Scientist: The target is a ribonuclease P protein component from an Actinomycetota bacterium: MIGRLQRRSDFTRLTEEGTYVRFGGLWCRMIADSHLEQPQVGYAIGRSFGGAVQRNRMRRRLRVLLHTHADQLRPGLYLVGAQTSLLTASPADLGRAVDGLLHGITKHYE

The starting nanobody, numbered sequentially rather than by an antibody scheme, is: DVQLVESGGGLVQPGGSLRLSCAASESDFSLYNMAWYRQGPGEQRELVAVIFSSGKIRYADSVKGRFTISRDNAKNMVYLLMSNLRPEDTAVYYCNRYNFSPWGQGTQVTVSS

Predicted complex (target, then binder):
Amino acid sequence: MIGRLQRRSDFTRLTEEGTYVRFGGLWCRMIADSHLEQPQVGYAIGRSFGGAVQRNRMRRRLRVLLHTHADQLRPGLYLVGAQTSLLTASPADLGRAVDGLLHGITKHYE
Amino acid sequence: DVQLVESGGGLVQPGGSLRLSCAASESDFSLYNMAWYRQGPGEQRELVAVIFSSGKIRYADSVKGRFTISRDNAKNMVYLLMSNLRPEDTAVYYCNRYNFSPWGQGTQVTVSS
Repeated sequence: MIGRLQRRSDFTRLTEEGTYVRFGGLWCRMIADSHLEQPQVGYAIGRSFGGAVQRNRMRRRLRVLLHTHADQLRPGLYLVGAQTSLLTASPADLGRAVDGLLHGITKHYE
Repeated sequence: DVQLVESGGGLVQPGGSLRLSCAASESDFSLYNMAWYRQGPGEQRELVAVIFSSGKIRYADSVKGRFTISRDNAKNMVYLLMSNLRPEDTAVYYCNRYNFSPWGQGTQVTVSS
């Protein structure tokens, strides 16, 4: 199960102290927190990425892919963003980017 | 892969000062949290100071007021200015991305009269 990152204080904590990982045009700031029941994931897809429709589409695509791989995330706070190079990414390309990002996240915890 | 090269260590008398430097080869250096650690003889490695990509800074209690961490994102450098040094500050000092491996070789600081 993946929860949604909602609290302003959690976004602030991630921005100020989050560990940075990146792969394939995706990036993630994260903080491990074993007191949480599940991973809490948010998406930082800003105006530089594209118009509102494009941003919402990318958020949905990432949400689906991360939900599919939820067992690879330990409890904690995660903020995920995407560079504009991913605007035209095929489903296969985006899937590979997410897989690589998850590998980097998992390697950090090891 | 990132290379981190520590320098600036040496022998100094109690009360003296040293400035440690860390050169990083990372192209996204400004996005990483950077830290100094130290390991004394027979001791575990301990965090000394961290400077987050946001600019937030934290120090170990044992060095507050004496050590200053800073970074130069244009030059991919992290610094540790150590003042009012004490014999217990004797250790190998390591620069690292906060909570990442692997470790570099470090730079020896020895405080002795």

Where do they meet?

Colleague: The nanobody covers target Glu16 and Glu17 at a helix end, the loop residue Gly18, strand residues Thr19, Tyr20, Arg22 and Arg29, and His108 on another helix. All structures and binding effects here are computed, not measured. Each candidate makes replacements in the parent, the best nanobody so far.

Scientist: What does p.Asn33Gln do in CDR1?

Colleague: It is expected to reduce affinity sharply. Asn33 hydrogen-bonds to the target backbone at Glu17 and Gly18, whereas the glutamine candidate has no reliable pose. An extra methylene probably pushes the amide out of register.

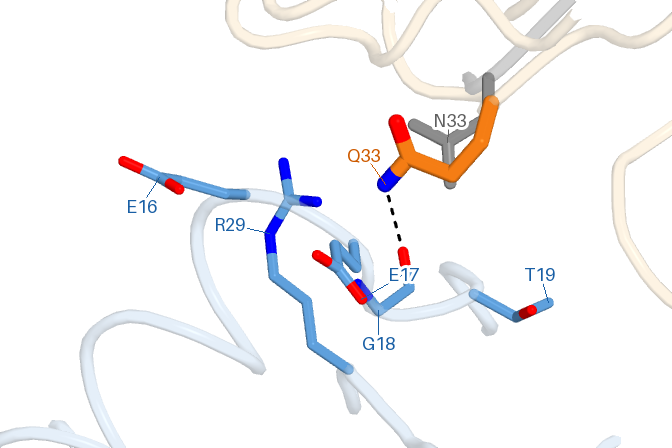
The p.Asn33Gln replacement, old side chain gray and new orange, with target Glu16, Glu17, Gly18, Thr19 and Arg29 in blue. These views use one predicted model apiece and draw its polar contacts as dashes; the description keeps to bonds found in a majority of the models.

Scientist: And p.Arg58Tyr in CDR2?

Colleague: It ranks level with the parent, which stays. Arginine forms a salt bridge with target Glu17, and tyrosine makes no lasting contact. That bridge seems dispensable, perhaps because binder Lys56 pairs with the same glutamate.

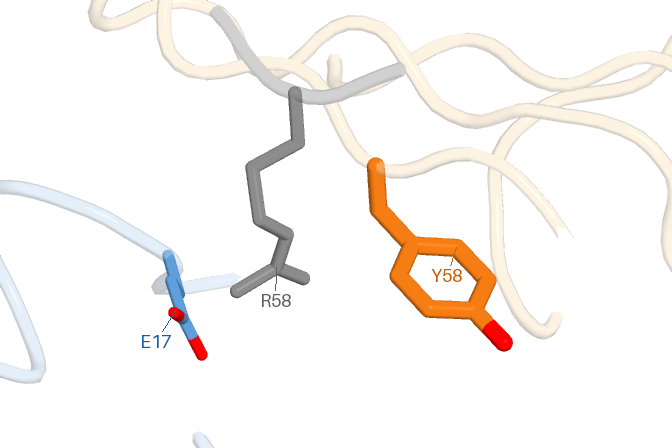
The p.Arg58Tyr replacement with target Glu17.

Scientist: Then what about p.Lys56Thr?

Colleague: That ranks worse. Lysine both lies against target Glu17 and pairs with its charge, while threonine leaves the binding mode uncertain. A short, neutral side chain presumably cannot do either job.

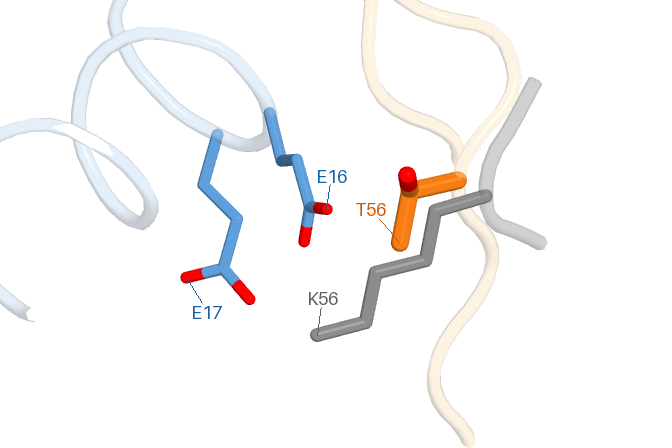
The p.Lys56Thr replacement with target Glu16 and Glu17.

Scientist: Back in CDR1, how does p.Leu31Trp fare?

Colleague: Predicted affinity hardly changes, so leucine stays. Both residues rest against target Tyr20 and hydrogen-bond through their backbone to target Arg29. Tryptophan also leans on Arg29, without evident benefit.

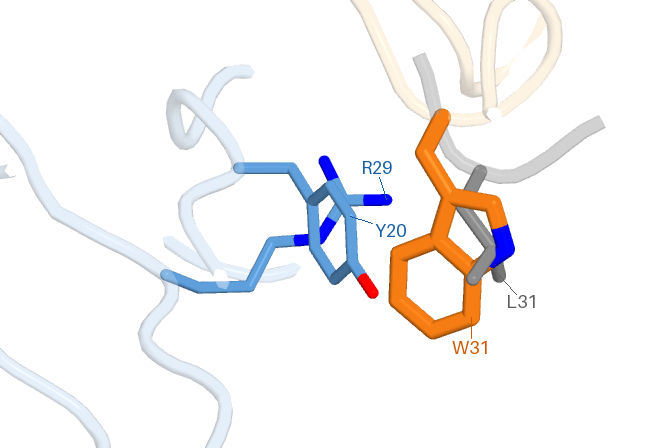
The p.Leu31Trp replacement with target Tyr20 and Arg29.

Scientist: What about p.Asn99Arg in CDR3?

Colleague: It is expected to enhance affinity, and becomes the parent. Asparagine has no stable contact, and arginine only grazes target Ala32, Lys107, His108 and Glu110. Elsewhere, binder Asp28 now packs against target Tyr20, and binder Arg97 hydrogen-bonds to that tyrosine's backbone, so the benefit may be indirect.

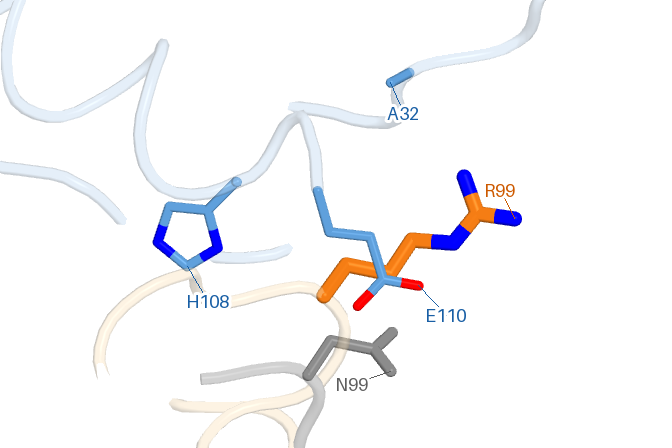
The p.Asn99Arg replacement with target Ala32, His108 and Glu110.

Scientist: And p.Arg97Gln, in the same loop?

Colleague: The ranking is about the same, and Arg97 remains. Its hydrogen bonds to the target's Tyr20 backbone and His108 give way to a glancing contact with His108. Those bonds therefore seem unlikely to explain the previous gain.

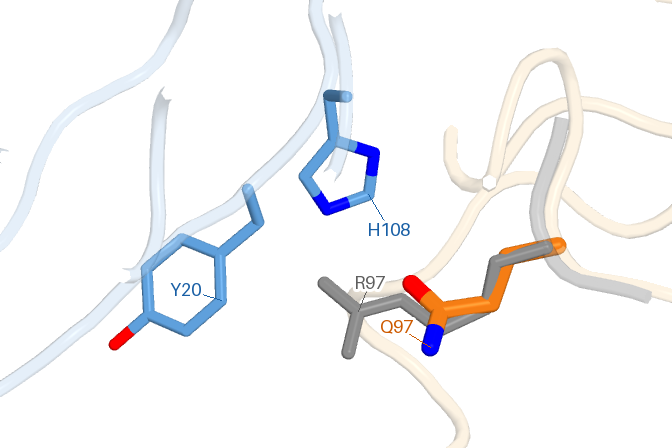
The p.Arg97Gln replacement with target Tyr20 and His108.

Scientist: What happens with p.Leu31Asn?

Colleague: It ranks far worse. Leucine sits against target Tyr20, but with asparagine no dependable pose emerges. Since tryptophan is tolerated, the aromatic ring probably needs a sizeable hydrophobic partner.

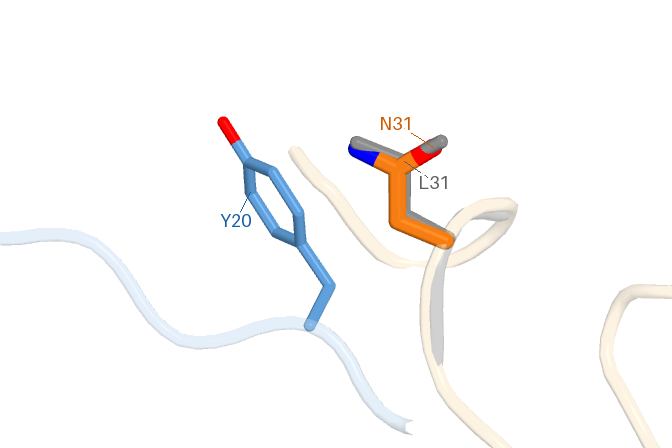
The p.Leu31Asn variant laid onto the earlier design's pose, with target Tyr20.

Scientist: How about p.Tyr98Asp in CDR3?

Colleague: This candidate ranks better and is carried forward. Tyrosine merely brushes target His108, whereas aspartate hydrogen-bonds to target Thr19, whose hydroxyl suits a carboxylate. Binder Phe100 also gains packing against target Val21, although the recent contacts of Asp28 and Arg97 with target Tyr20 disappear.

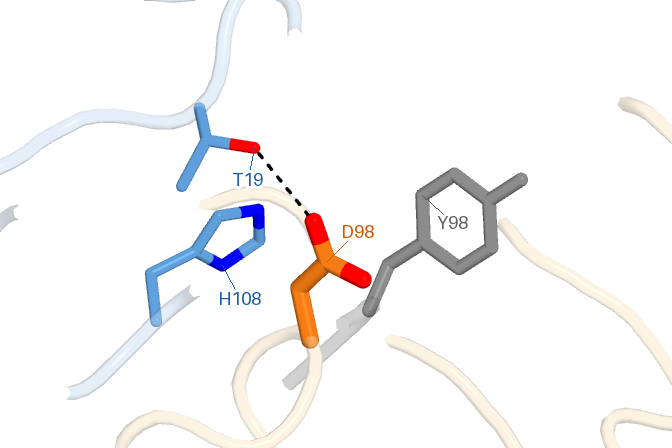
The p.Tyr98Asp replacement with target Thr19 and His108.

Scientist: What does p.Phe52Leu do in CDR2?

Colleague: It is expected to reduce affinity greatly. Phenylalanine lies against target Glu17, and the leucine candidate cannot be placed with confidence. The flat ring may support the glutamate's side chain in a way that a branched group cannot.

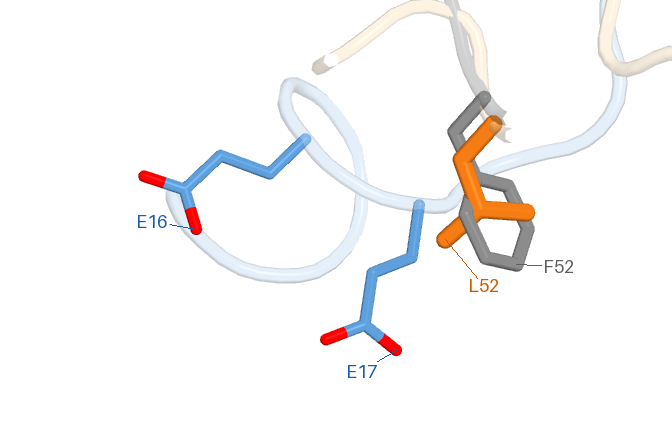
The p.Phe52Leu replacement with target Glu16 and Glu17.

Scientist: And p.Asp28Gln in CDR1?

Colleague: Expected affinity is essentially unchanged, so the parent stands. Glutamine keeps the packing against target Arg22 and trades aspartate's salt bridge for a hydrogen bond. The charge here appears optional.

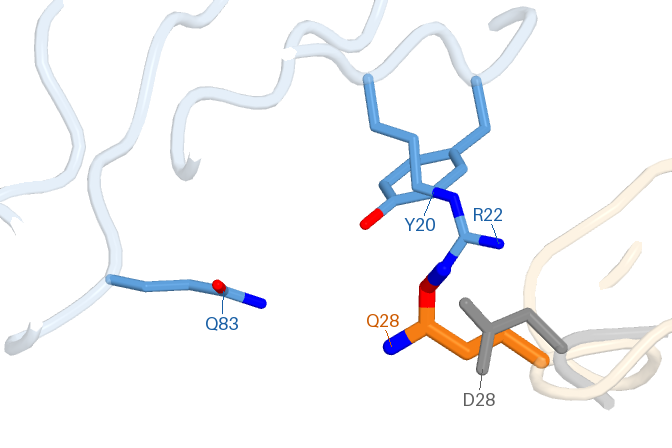
The p.Asp28Gln replacement with target Tyr20, Arg22 and Gln83.

Scientist: What about p.Asp28Ser together with p.Leu31Trp?

Colleague: The pair ranks much worse. Serine loses the salt bridge and scarcely reaches target Arg22. Tryptophan still meets target Tyr20, but leucine's backbone bond to target Arg29 is gone. Weakening both attachments may be too much for CDR1. Serine is never tried alone, though, and tryptophan is neutral only in an earlier parent, so neither can be singled out.

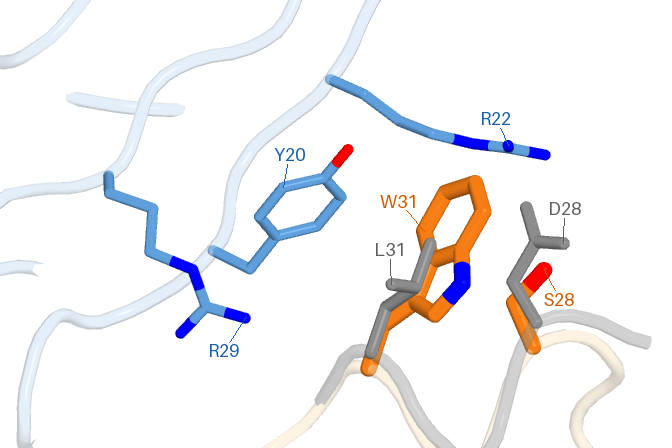
The p.Asp28Ser and p.Leu31Trp replacements with target Tyr20, Arg22 and Arg29.

Scientist: How does p.Asp98His compare?

Colleague: It ranks about equally, and aspartate stays. Histidine has no persistent contact, losing the hydrogen bond to target Thr19, and binder Phe100 leaves target Val21. The contacts do not explain why this costs so little.

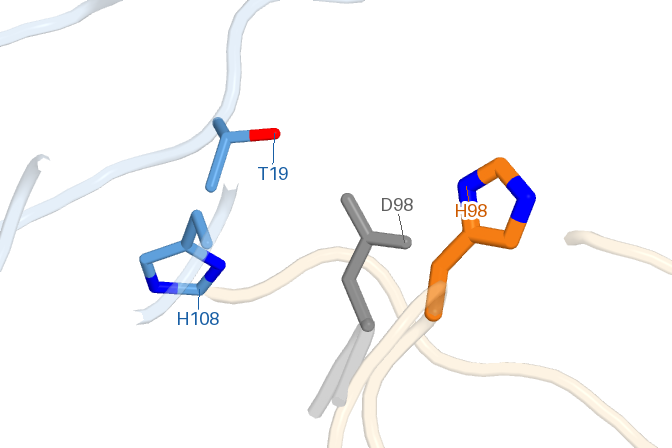
The p.Asp98His replacement with target Thr19 and His108.

Scientist: And p.Asp98Trp?

Colleague: That is expected to reduce affinity severely. Aspartate's bond to target Thr19 gives way to an unresolved binding mode. With histidine tolerated and tyrosine ranking below aspartate, bulk is a likelier problem than the missing charge.

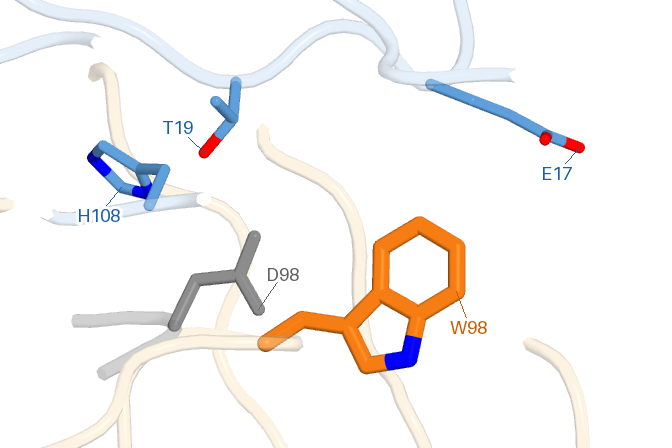
The p.Asp98Trp replacement with target Glu17, Thr19 and His108.

Scientist: What about p.Asp98Glu?

Colleague: It ranks better, making it the new parent. Glutamate keeps the hydrogen bond to target Thr19 and also packs against it. The extra methylene plausibly adds contact without the width of a large ring.

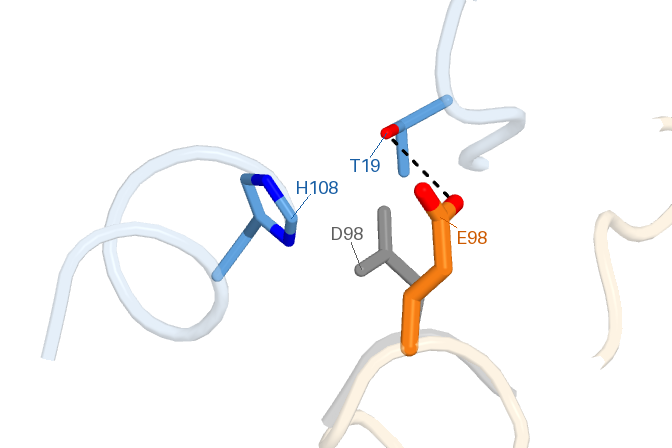
The p.Asp98Glu replacement with target Thr19 and His108.

Scientist: Nearby, what does p.Phe100Leu do?

Colleague: Little changes in predicted affinity, so it is not kept. Phenylalanine contacts target Thr19, Val21 and His108, and leucine retains only the latter two. New backbone-mediated hydrogen bonds, from binder Asn33 to target Glu17 and binder Glu98 to target His108, may compensate.

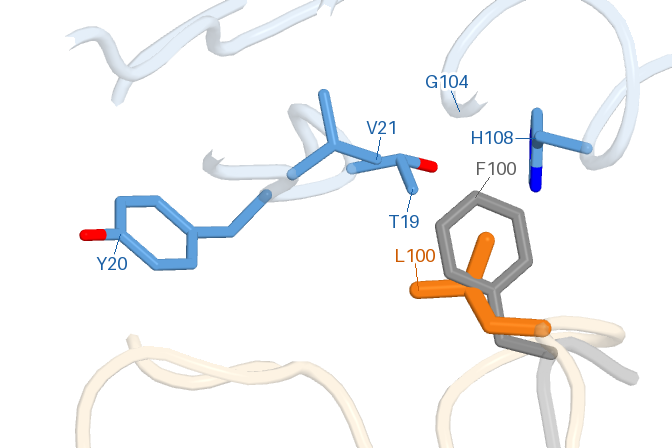
The p.Phe100Leu replacement with target Thr19, Tyr20, Val21, Gly104 and His108.

Scientist: And p.Asp28Gly combined with p.Phe100Tyr?

Colleague: Together they are expected to enhance affinity, and both pass into the parent. Tyrosine keeps phenylalanine's contacts, adds packing against target Gly104 and Lys107, and hydrogen-bonds to the target backbone at Gly104 and His108. Glycine gives up the salt bridge and most contact with target Arg22, but the backbone of binder Ser27 now bonds to that arginine. The added hydroxyl and a more flexible CDR1 could each help, and neither replacement is tested alone.

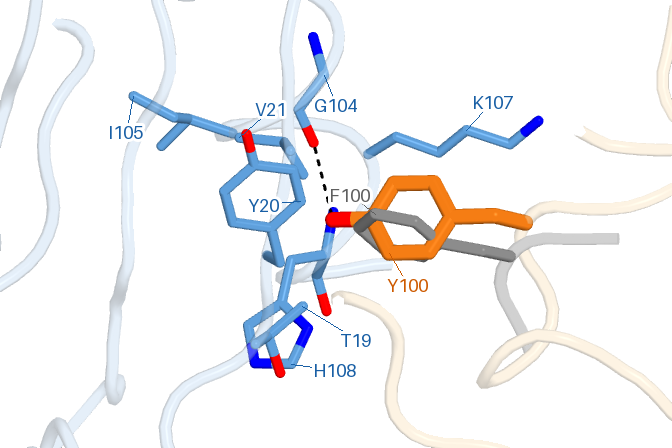
The p.Phe100Tyr replacement with target Thr19, Tyr20, Val21, Gly104, Ile105, Lys107 and His108.

Scientist: What about p.Ser54Thr in CDR2?

Colleague: It ranks far worse, so serine stays. Both residues pack against target Glu16 and hydrogen-bond to its backbone, and binder Asn33 even gains a bond to the backbone of target Glu17. The added methyl might strain the loop, but the contacts do not account for the drop.

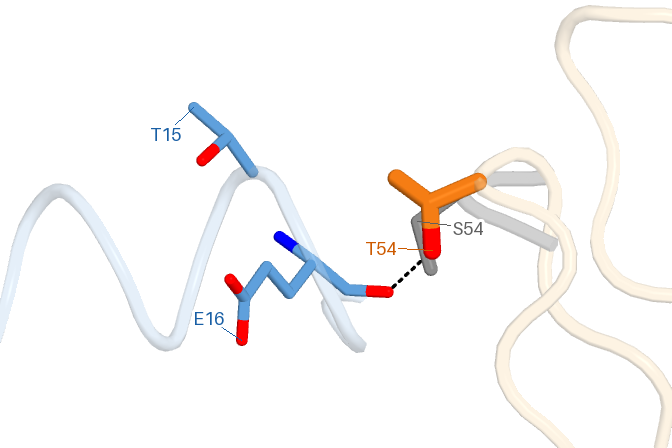
The p.Ser54Thr replacement with target Thr15 and Glu16.

Scientist: Which design comes out best overall?

Colleague: The one carrying p.Asp28Gly, p.Tyr98Glu, p.Asn99Arg and p.Phe100Tyr. It ranks far better than the start, with moderate confidence in its predicted interface. Its sequence is: DVQLVESGGGLVQPGGSLRLSCAASESGFSLYNMAWYRQGPGEQRELVAVIFSSGKIRYADSVKGRFTISRDNAKNMVYLLMSNLRPEDTAVYYCNRERYSPWGQGTQVTVSS

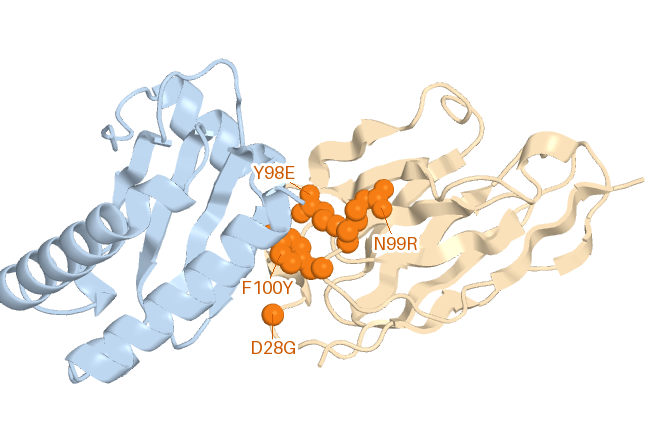
The final complex, target pale blue and binder pale orange, with side chains that differ from the start as orange spheres.

Scientist: So what does this target want from a binder?

Colleague: Around the target's Glu16, Glu17 and Gly18, the predictions favor a precise fit: a short amide at binder position 33, an aromatic ring at 52, a small serine at 54 and a long, positive lysine at 56. Target Tyr20 prefers a hydrophobic partner at binder position 31.

In CDR3, they favor glutamate at 98 against target Thr19, and arginine at 99 despite its sparse contacts. Tyrosine at 100 bridges the target's strand and C-terminal helix, though its support comes only in combination with glycine at 28. The binder's charges at 28, 58 and 97 each appear dispensable.

The predictions argue against even conservative changes such as glutamine at 33, leucine at 52 or threonine at 54. They also disfavor short polar residues at 31 or 56, large aromatics at 98, and serine at 28 paired with tryptophan at 31.